Designing a minibinder against the porin thermoregulatory protein

A phenylalanine sits amid leucines and isoleucines on one helix of the porin thermoregulatory protein from Enterobacteriaceae, forming an oily patch with polar and charged residues around it. This is the site addressed by an 83-residue minibinder with three helices.

Target sequence: MFRLAANHSKQQPSKPCEAELTRVLLFTVLSNFLEQSRFIALLMYILRSSVRDSVCRIIQSDIQHYWNLRIVASSLCLSPSLLKKKLKNENTSYSQIVTECRMRYAVQMLLMDNKNITQVAQLCGYSSTSYFISVFKAFYGLTPLNYLAKQRQKVMW

Starting binder: DPSSEGELSAEDYRLLGRYTRRYLRLVKMVGDQNDPLIRELIAALEKARVAVEQGASSDEVRALMRRVLELMFAIQAARAAAQ

The two are predicted to dock like this:
């Protein structure tokens, strides 16, 4: 609604109404951002959610989507620099969280039994299966196949 | 942290009530009512508002607010993906 009224290239003498509408629209946009930011901050406090956990939830909502830092910061109503600072204060980084989210998703996919390692790598956003195996081993201490074999031994007794 | 699941304080209920009502009004005023995520958010906010106003248990209020927060993030993620 506001966007239609803001286009005033067609008429000049009645500009007090358009200036007032522009000020109302700007105030509404700023108020929306402020209310959303405050509510998110309150909810994170109430839920004992760290910024790390909130980033992970966003990434996990669509693990195959390209999540760069700027997009995630916008989703949290933070600047990219403030998000970096908050994550550093939590002893982590954006890239570390992305890896953690992908590795947890990888385990879920491996345990479903209907996907091979190459398919799991692709579902986690890796174009190279060998790189995925390296990251998985660095993160879990085992290759994906050895991890799966170990989990199956626990289930068998 | 052994105290992470403590009871919500009276102040917590007051703040949740105030901010939930204000944000619900905002979403109804400017939100795209044709967007199914916006409709889900409104429904979740209304449910959470009632629970807070009736003094529902801390666990119930937390569960409802977690749903609200997840929807808020999903909406922002959908907007970011469209850009």
């Amino acid at each position: 609604m506001f966007r239609l009224a803001a286009n005033h290239s067609k008429q000049q003498p009645s500009k007090p109404c358009e200036a007032e509408l522009t000020r109302v629209l700007l105030f509404t946009v700023l108020s929306n951002f402020l209310e959303q930011s405050r509510f998110i901050a309150l909810l994170m406090y109430i839920l004992r959610s760290s910024v790390r956990d909130s980033v992970c939830r966003i990434i996990q909502s669509d693990i195959q989507h390209y999540w760069n830092l700027r997009i995630v910061a916008s989703s949290l109503c933070l600047s990219p620099s403030l998000l970096k600072k908050k994550l550093k204060n939590e002893n982590t980084s954006y890239s570390q969280i992305v890896t953690e989210c992908r590795m947890r998703y990888a385990v879920q996919m491996l345990l479903m039994d209907n996907k091979n390692i190459t398919q799991v790598a692709q579902l986690c956003g890796y174009s190279s299966t060998s790189y995925f195996i390296s990251v998985f081993k660095a993160f879990y201490g085992l290759t994906p196949l050895n991890y799966l074999a170990k989990q199956r031994q626990k289930v068998m007794w | 942290d052994p105290s992470s699941e403590g009871e919500l304080s009276a102040e917590d209920y007051r703040l949740l009530g105030r901010y939930t009502r204000r944000y619900l009004r905002l979403v109804k005023m400017v939100g795209d009512q044709n967007d199914p995520l916006i409709r889900e958010l409104i429904a979740a906010l209304e449910k959470a508002r009632v629970a807070v106003e009736q003094g529902a248990s801390s666990d119930e209020v937390r569960a409802l607010m977690r749903r609200v927060l997840e929807l808020m993030f999903a909406i922002q993620a959908a907007r970011a993906a469209a850009q």

That phenylalanine is the target's Phe39. The binder's first helix lies along it, Leu42 and Ile46, while the third runs from the target's Leu47 and Ile40 toward Trp67 and Ile71. All structures and binding effects here are computed, and none has been tested by experiment. Each variant makes one swap in the binder and is compared with the reference, the best design up to that point.

What happens when Leu15, in the first helix, changes to Ile?

Result: Predicted binding is about the same, and the reference stays. Both side chains rest against the target's Leu42, so this hydrophobic contact seems to tolerate either shape.

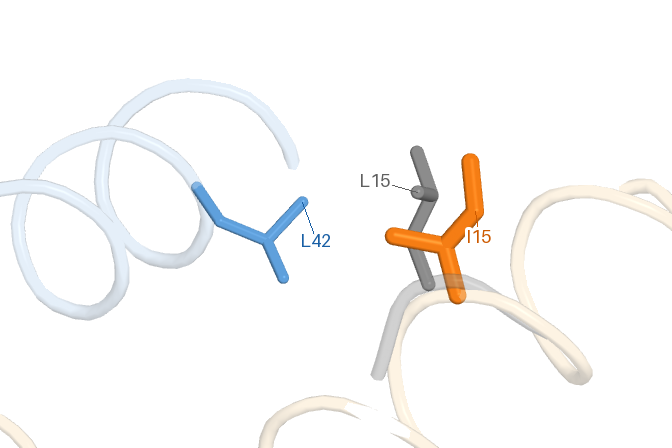
Leu15 to Ile beside the target's Leu42, with the old side chain gray, the new one orange and target residues blue. The close-ups each come from a single predicted structure, whose polar contacts are dashed; the description keeps to bonds found in a majority of the models.

Does Ser4 to Thr, in the opening loop, make a difference?

Result: No real change in binding is predicted, and the swap is dropped. Either residue only grazes the target's Arg48. Elsewhere, binder Glu5 gains a backbone hydrogen bond to Arg48, while binder Ala80 loses touch with the target's Ile71.

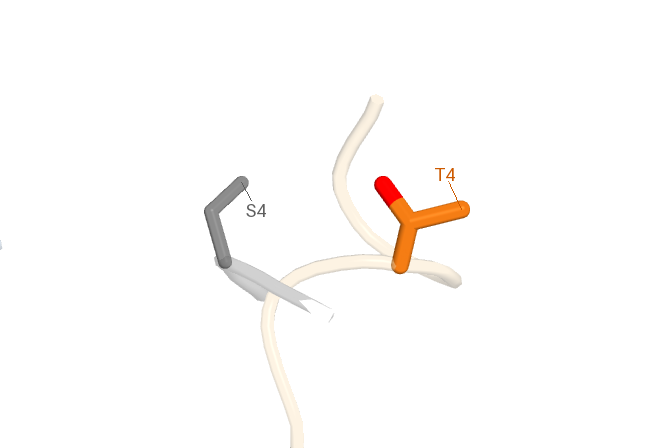
Ser4 to Thr, with the old binder laid onto the new pose and no target residue near enough to draw.

What about Ala81 to Leu, at the end of the third helix?

Result: The variant is expected to bind about as well as the reference, which stays. Alanine just brushes the target's His65, whereas leucine settles against His65 and Trp67. Extra nonpolar contact at this edge apparently adds little.

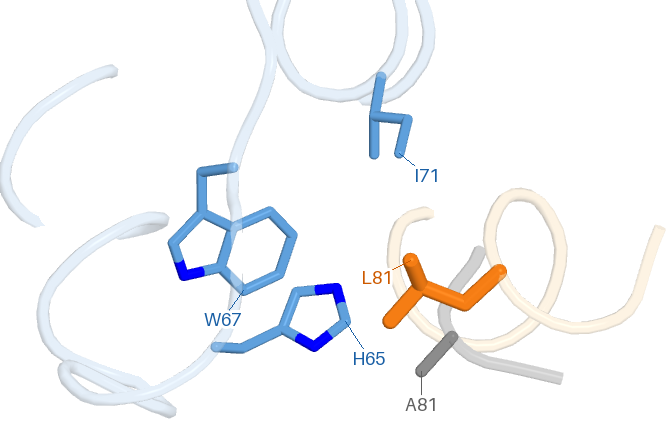
Ala81 to Leu near the target's His65, Trp67 and Ile71.

How does Tyr23 to Ser, in the first helix, fare?

Result: Predicted binding holds roughly level, and tyrosine stays. Its ring lies against the target's Gln36 and Phe39. With serine the binder adopts a different pose, in which this residue only skims the target's Leu26 and Val29. Because the pose changes, the tie does not show that the ring is dispensable in the original arrangement.

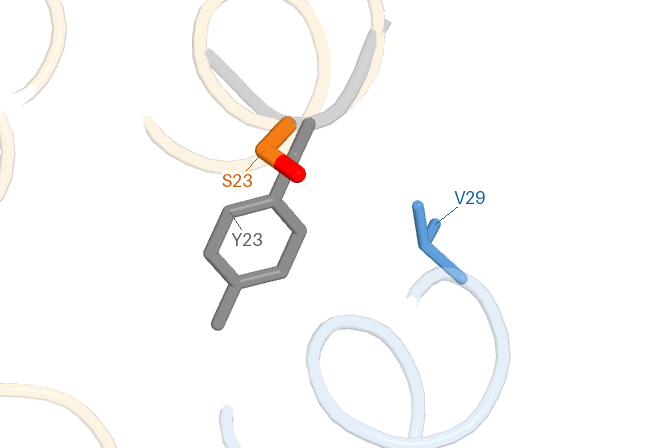
Tyr23 to Ser near the target's Val29, with the old binder laid onto the new pose.

What follows from Glu70 to Asp, in the third helix?

Result: The swap is predicted to strengthen binding, and this variant becomes the reference. Both acids form a salt bridge with the target's Arg57, but aspartate is one carbon shorter and may hold the pair more snugly. Binder Arg66 now also leans against Arg57, and binder Glu5 gains a backbone hydrogen bond to the target's Arg48.

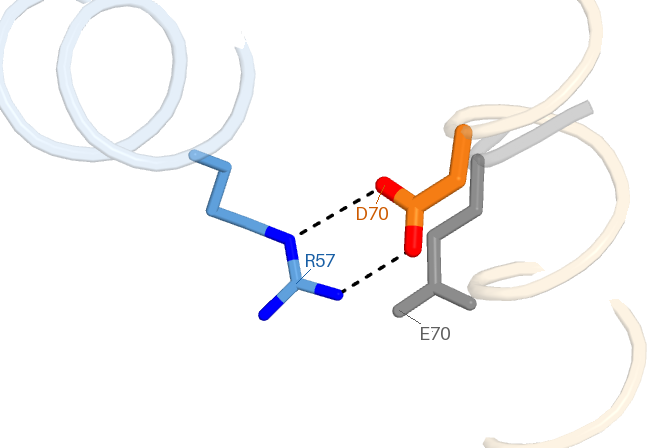
Glu70 to Asp beside the target's Arg57.

What does Met72 to Ser do in the same helix?

Result: This variant is a poorer predicted binder and is set aside. Methionine reaches the target's Phe39 and Ile40, while serine makes no lasting contact, probably leaving that oily patch partly uncovered. The hydrogen bond from binder Arg62 to the backbone of the target's Ile46 also disappears.

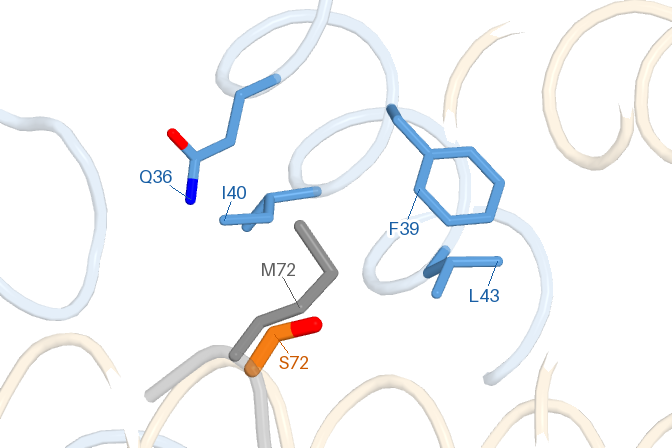
Met72 to Ser near the target's Gln36, Phe39, Ile40 and Leu43.

Next door, what is the effect of Phe73 to Gln?

Result: The variant is predicted to bind more weakly, so phenylalanine stays. The ring nestles among the target's Ser54, Ile58, Ser75 and Leu76, and the residue makes a backbone hydrogen bond to Ser75. Glutamine loses that bond and the Ile58 contact, and only brushes the others. A slender polar chain seems to fill this pocket poorly.

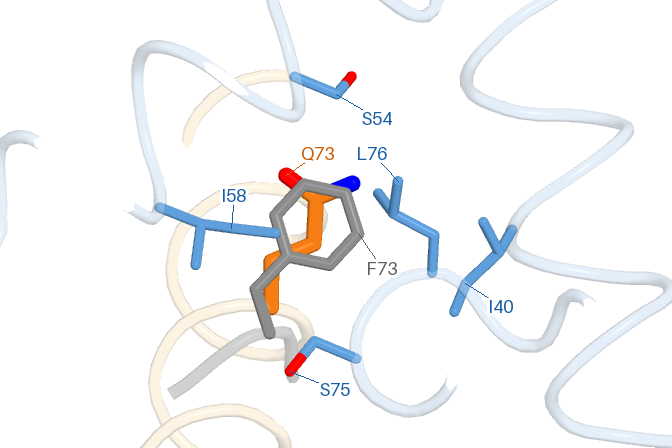
Phe73 to Gln among the target's Ile40, Ser54, Ile58, Ser75 and Leu76.

How does Ala80 to Ile, late in the third helix, turn out?

Result: It is a predicted loss and is not kept. Both residues touch the target's Ile71, but alanine's backbone hydrogen bond to the target's Arg70 is gone. So are the hydrogen bonds from binder Glu5 and Gln76 to the target's Arg48 and Gln36. The branched side chain may keep the helix from sitting as close.

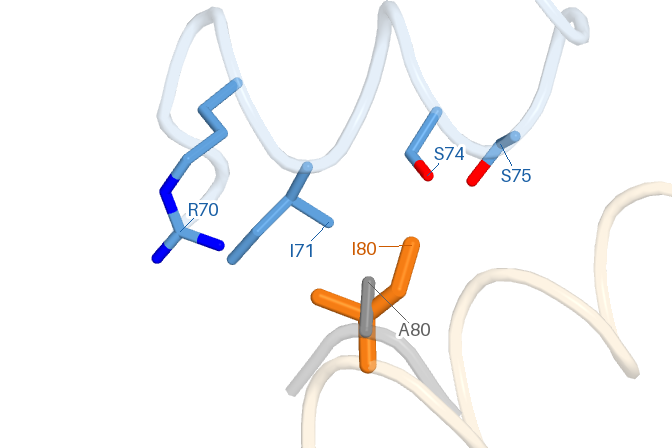
Ala80 to Ile near the target's Arg70, Ile71, Ser74 and Ser75.

What happens with Leu69 to Ile, midway along the third helix?

Result: The swap is predicted to weaken binding, and leucine stays. Leucine spans the target's Ile40, Leu43 and Leu47, whereas isoleucine keeps only Leu43. Binder Gln76 also stops resting against the target's Gln36. Isoleucine is the same size but branches nearer the backbone, which suggests that shape matters here.

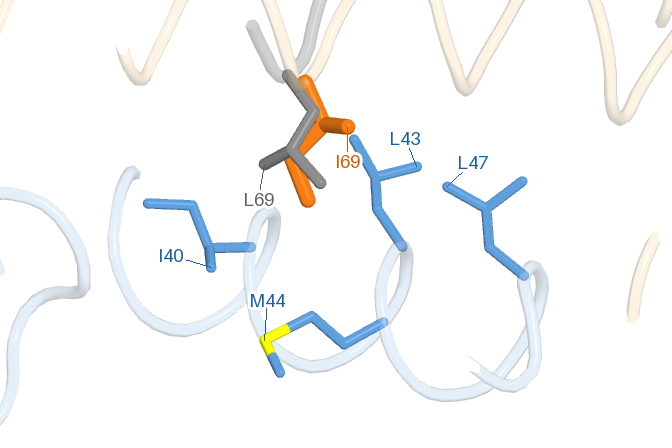
Leu69 to Ile facing the target's Ile40, Leu43, Met44 and Leu47.

Returning to position 73, what about Phe73 to Leu?

Result: This variant is expected to be a weaker binder and is dropped. Leucine keeps the backbone hydrogen bond to the target's Ser75 and the contact with Leu76, but no longer reaches Ser54 or Ile58. Binder Ala77 loses its own backbone bond to Ser75. Taken with glutamine, this suggests the pocket needs the ring's breadth as well as its hydrophobicity.

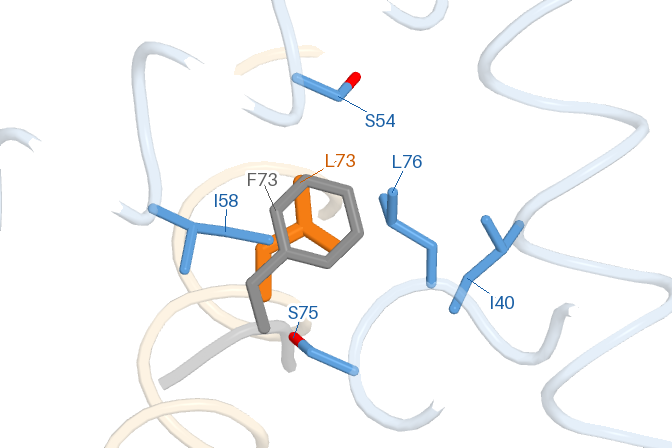
Phe73 to Leu among the target's Ile40, Ser54, Ile58, Ser75 and Leu76.

And what does Leu69 to Phe do?

Result: Predicted binding weakens, leaving the reference unchanged. The ring keeps the target's Leu43 and Leu47 and adds Met44, but gives up Ile40. Farther along, binder Gln76, Ala77 and Ala80 lose contacts with the target's Gln36, Ser75 and Ile71, respectively. Both replacements at position 69 miss Ile40, so leucine's shape appears to match this surface best.

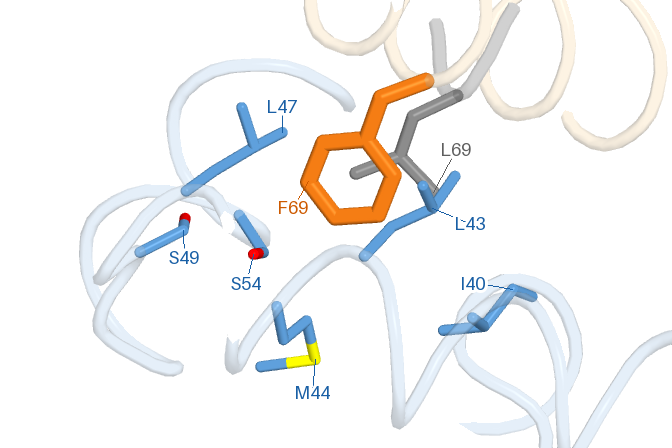
Leu69 to Phe near the target's Ile40, Leu43, Met44, Leu47, Ser49 and Ser54.

In the first helix, does Leu26 to Ser matter?

Result: Predicted binding is essentially unchanged, and leucine stays. It lies against the target's Asn32 and Glu35, which serine hardly reaches. These polar neighbors probably offer a hydrophobic side chain little to begin with.

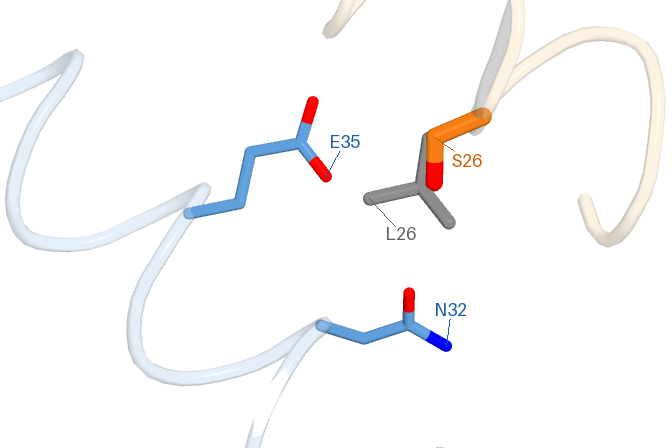
Leu26 to Ser beside the target's Asn32 and Glu35.

What comes of Ala81 to Glu?

Result: The variant is predicted to bind more tightly and becomes the reference, carrying Asp70 with it. In the previous reference, alanine only grazes the target's Ile71. Glutamate lies against Ile71 and His65 and forms a hydrogen bond to the histidine. Since leucine also reached His65 without benefit, albeit in an earlier design, the polar bond is the likely source of the gain.

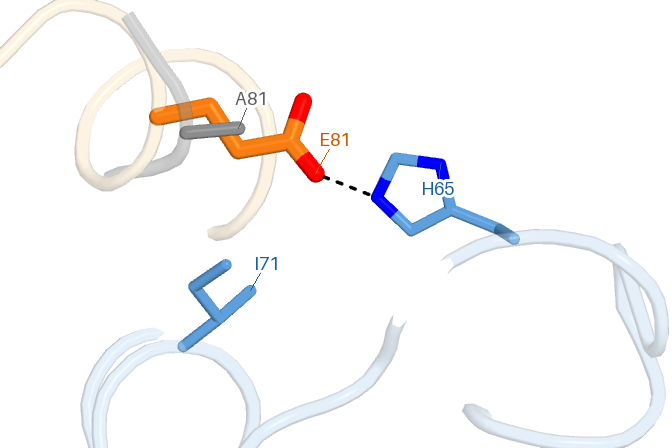
Ala81 to Glu beside the target's His65 and Ile71.

How does the first helix take Leu16 to Gln?

Result: The variant is expected to be a much weaker binder and is discarded. Leucine sits against the target's Leu42 and Ile46. With glutamine, the binder cannot be placed reliably, so its new contacts are unknown. A plausible cause is the cost of burying a polar amide against those oily residues.

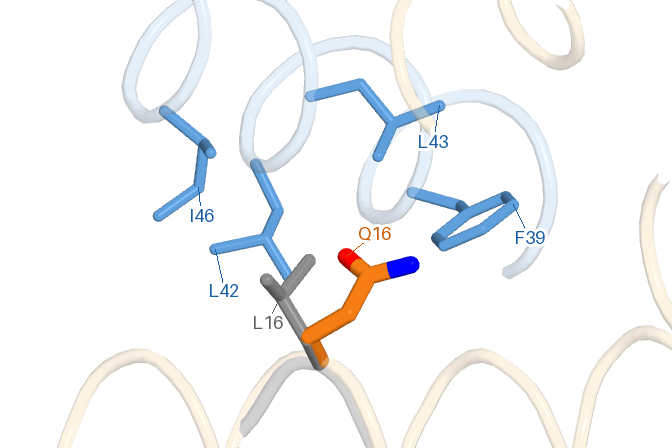
Leu16 to Gln near the target's Phe39, Leu42, Leu43 and Ile46, with the variant laid onto the earlier design's pose.

Back in the third helix, what about Met72 to Tyr?

Result: This is a large predicted loss, so methionine stays. Tyrosine keeps the target's Ile40, adds contacts with Gln36 and Ser75, and hydrogen-bonds to Gln36 and the Ser75 backbone, but it leaves Phe39. Meanwhile binder Gln76 loses its hold on Gln36, binder Phe73 loses its backbone bond to Ser75, and binder Glu81 comes near the target's like-charged Asp62. The new bonds seem to displace existing ones. Like serine, tyrosine fails to cover Phe39, which may contribute to both losses.

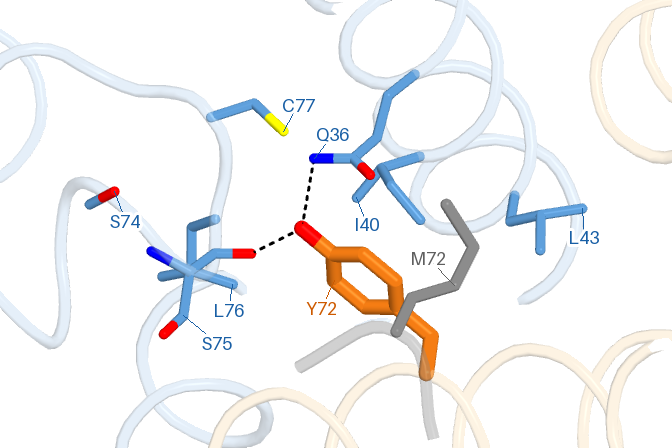
Met72 to Tyr among the target's Gln36, Ile40, Leu43, Ser74, Ser75, Leu76 and Cys77.

What is the effect of Glu5 to His, in the opening loop?

Result: The two are comparable predicted binders, and the reference stands. Each residue makes only glancing contact with the target's Arg48, so the negative charge seems to contribute little here.

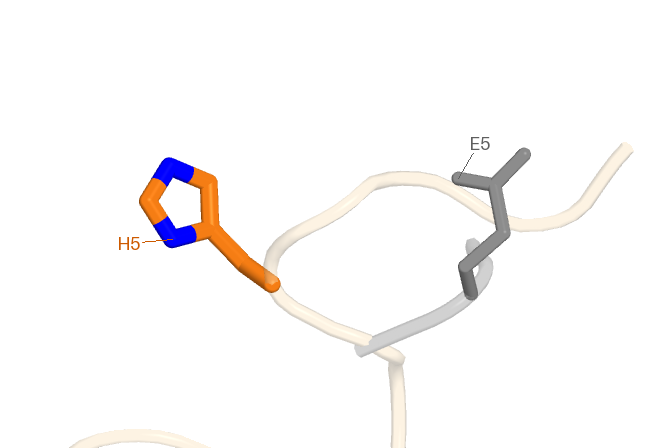
Glu5 to His, with the old binder laid onto the new pose and no target residue near enough to draw.

What happens when Asp70 changes to Ala?

Result: The swap is predicted to weaken binding greatly, and aspartate stays. Its salt bridge with the target's Arg57 vanishes, alanine finds no stable partner, and binder Arg66 stops leaning on Arg57. New contacts from binder Tyr19 and Phe73 to the target's Arg38 and Ile40 do not compensate. The acid may both anchor Arg57 and offset the positive charge of Arg66 nearby.

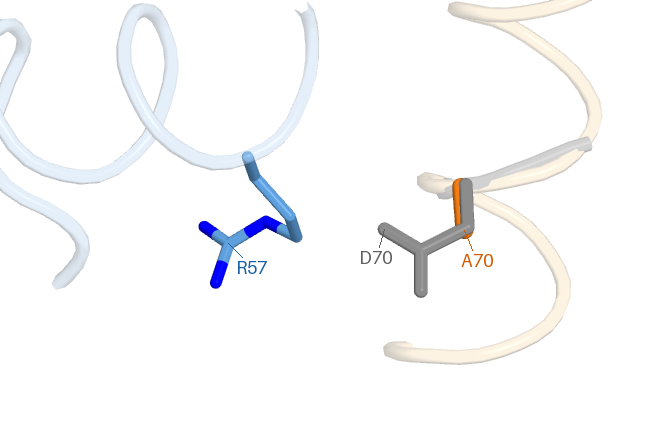
Asp70 to Ala beside the target's Arg57.

How does Gln76 to Asn, in the third helix, compare?

Result: This variant is a better predicted binder and becomes the reference. Both amides hydrogen-bond to the target's Gln36 and touch Ser75. Asparagine gives up glutamine's packing against Gln36 and Cys77, but adds a hydrogen bond to the Ser75 backbone, so the shorter chain appears better placed to bridge the two partners. Elsewhere, binder Tyr19 gains contact with the target's Arg38, and binder Phe73 no longer rests against Ser75.

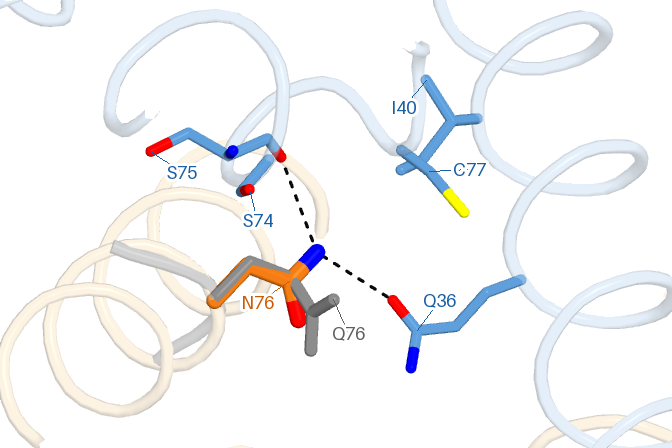
Gln76 to Asn near the target's Gln36, Ile40, Ser74, Ser75 and Cys77.

The best design overall combines Glu70 to Asp, Ala81 to Glu and Gln76 to Asn. It is expected to be a much stronger binder than the starting design, and its interface is modeled with confidence.

Final binder: DPSSEGELSAEDYRLLGRYTRRYLRLVKMVGDQNDPLIRELIAALEKARVAVEQGASSDEVRALMRRVLDLMFAINAARAEAQ

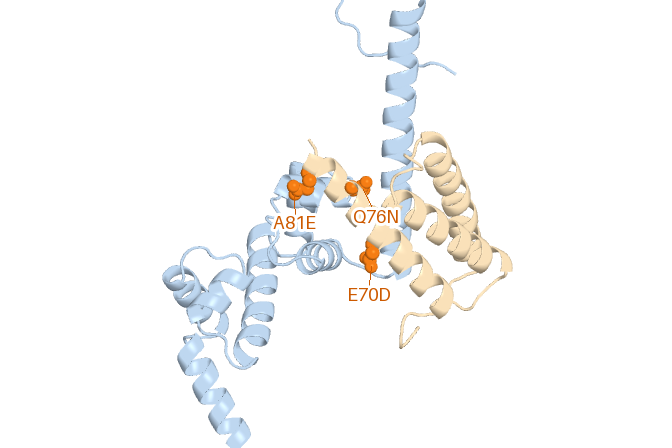
The whole final complex, with the target pale blue, the binder pale orange and the side chains that differ from the start as orange spheres.

For this target, the predictions favor a closely fitted hydrophobic center. On the binder, that means Leu16 against the target's Leu42 and Ile46, Leu69 across Ile40, Leu43 and Leu47, a flexible Met72 over Phe39 and Ile40, and an aromatic Phe73 reaching Ser54, Ile58 and Leu76. Around that center they favor polar side chains of suitable length: a short acid at binder position 70 for the target's Arg57, a short amide at 76 for Gln36 and the Ser75 backbone, and glutamate at 81 for His65.

Binder positions 4, 5, 15 and 26 tolerate the swaps tried, while the tolerance at 23 comes with a different pose. The predictions argue against putting polar residues in the hydrophobic center, reshaping Leu69, shrinking Phe73, removing the acid at 70, or adding bulk at 72 or 80, even when a larger side chain brings hydrogen bonds of its own.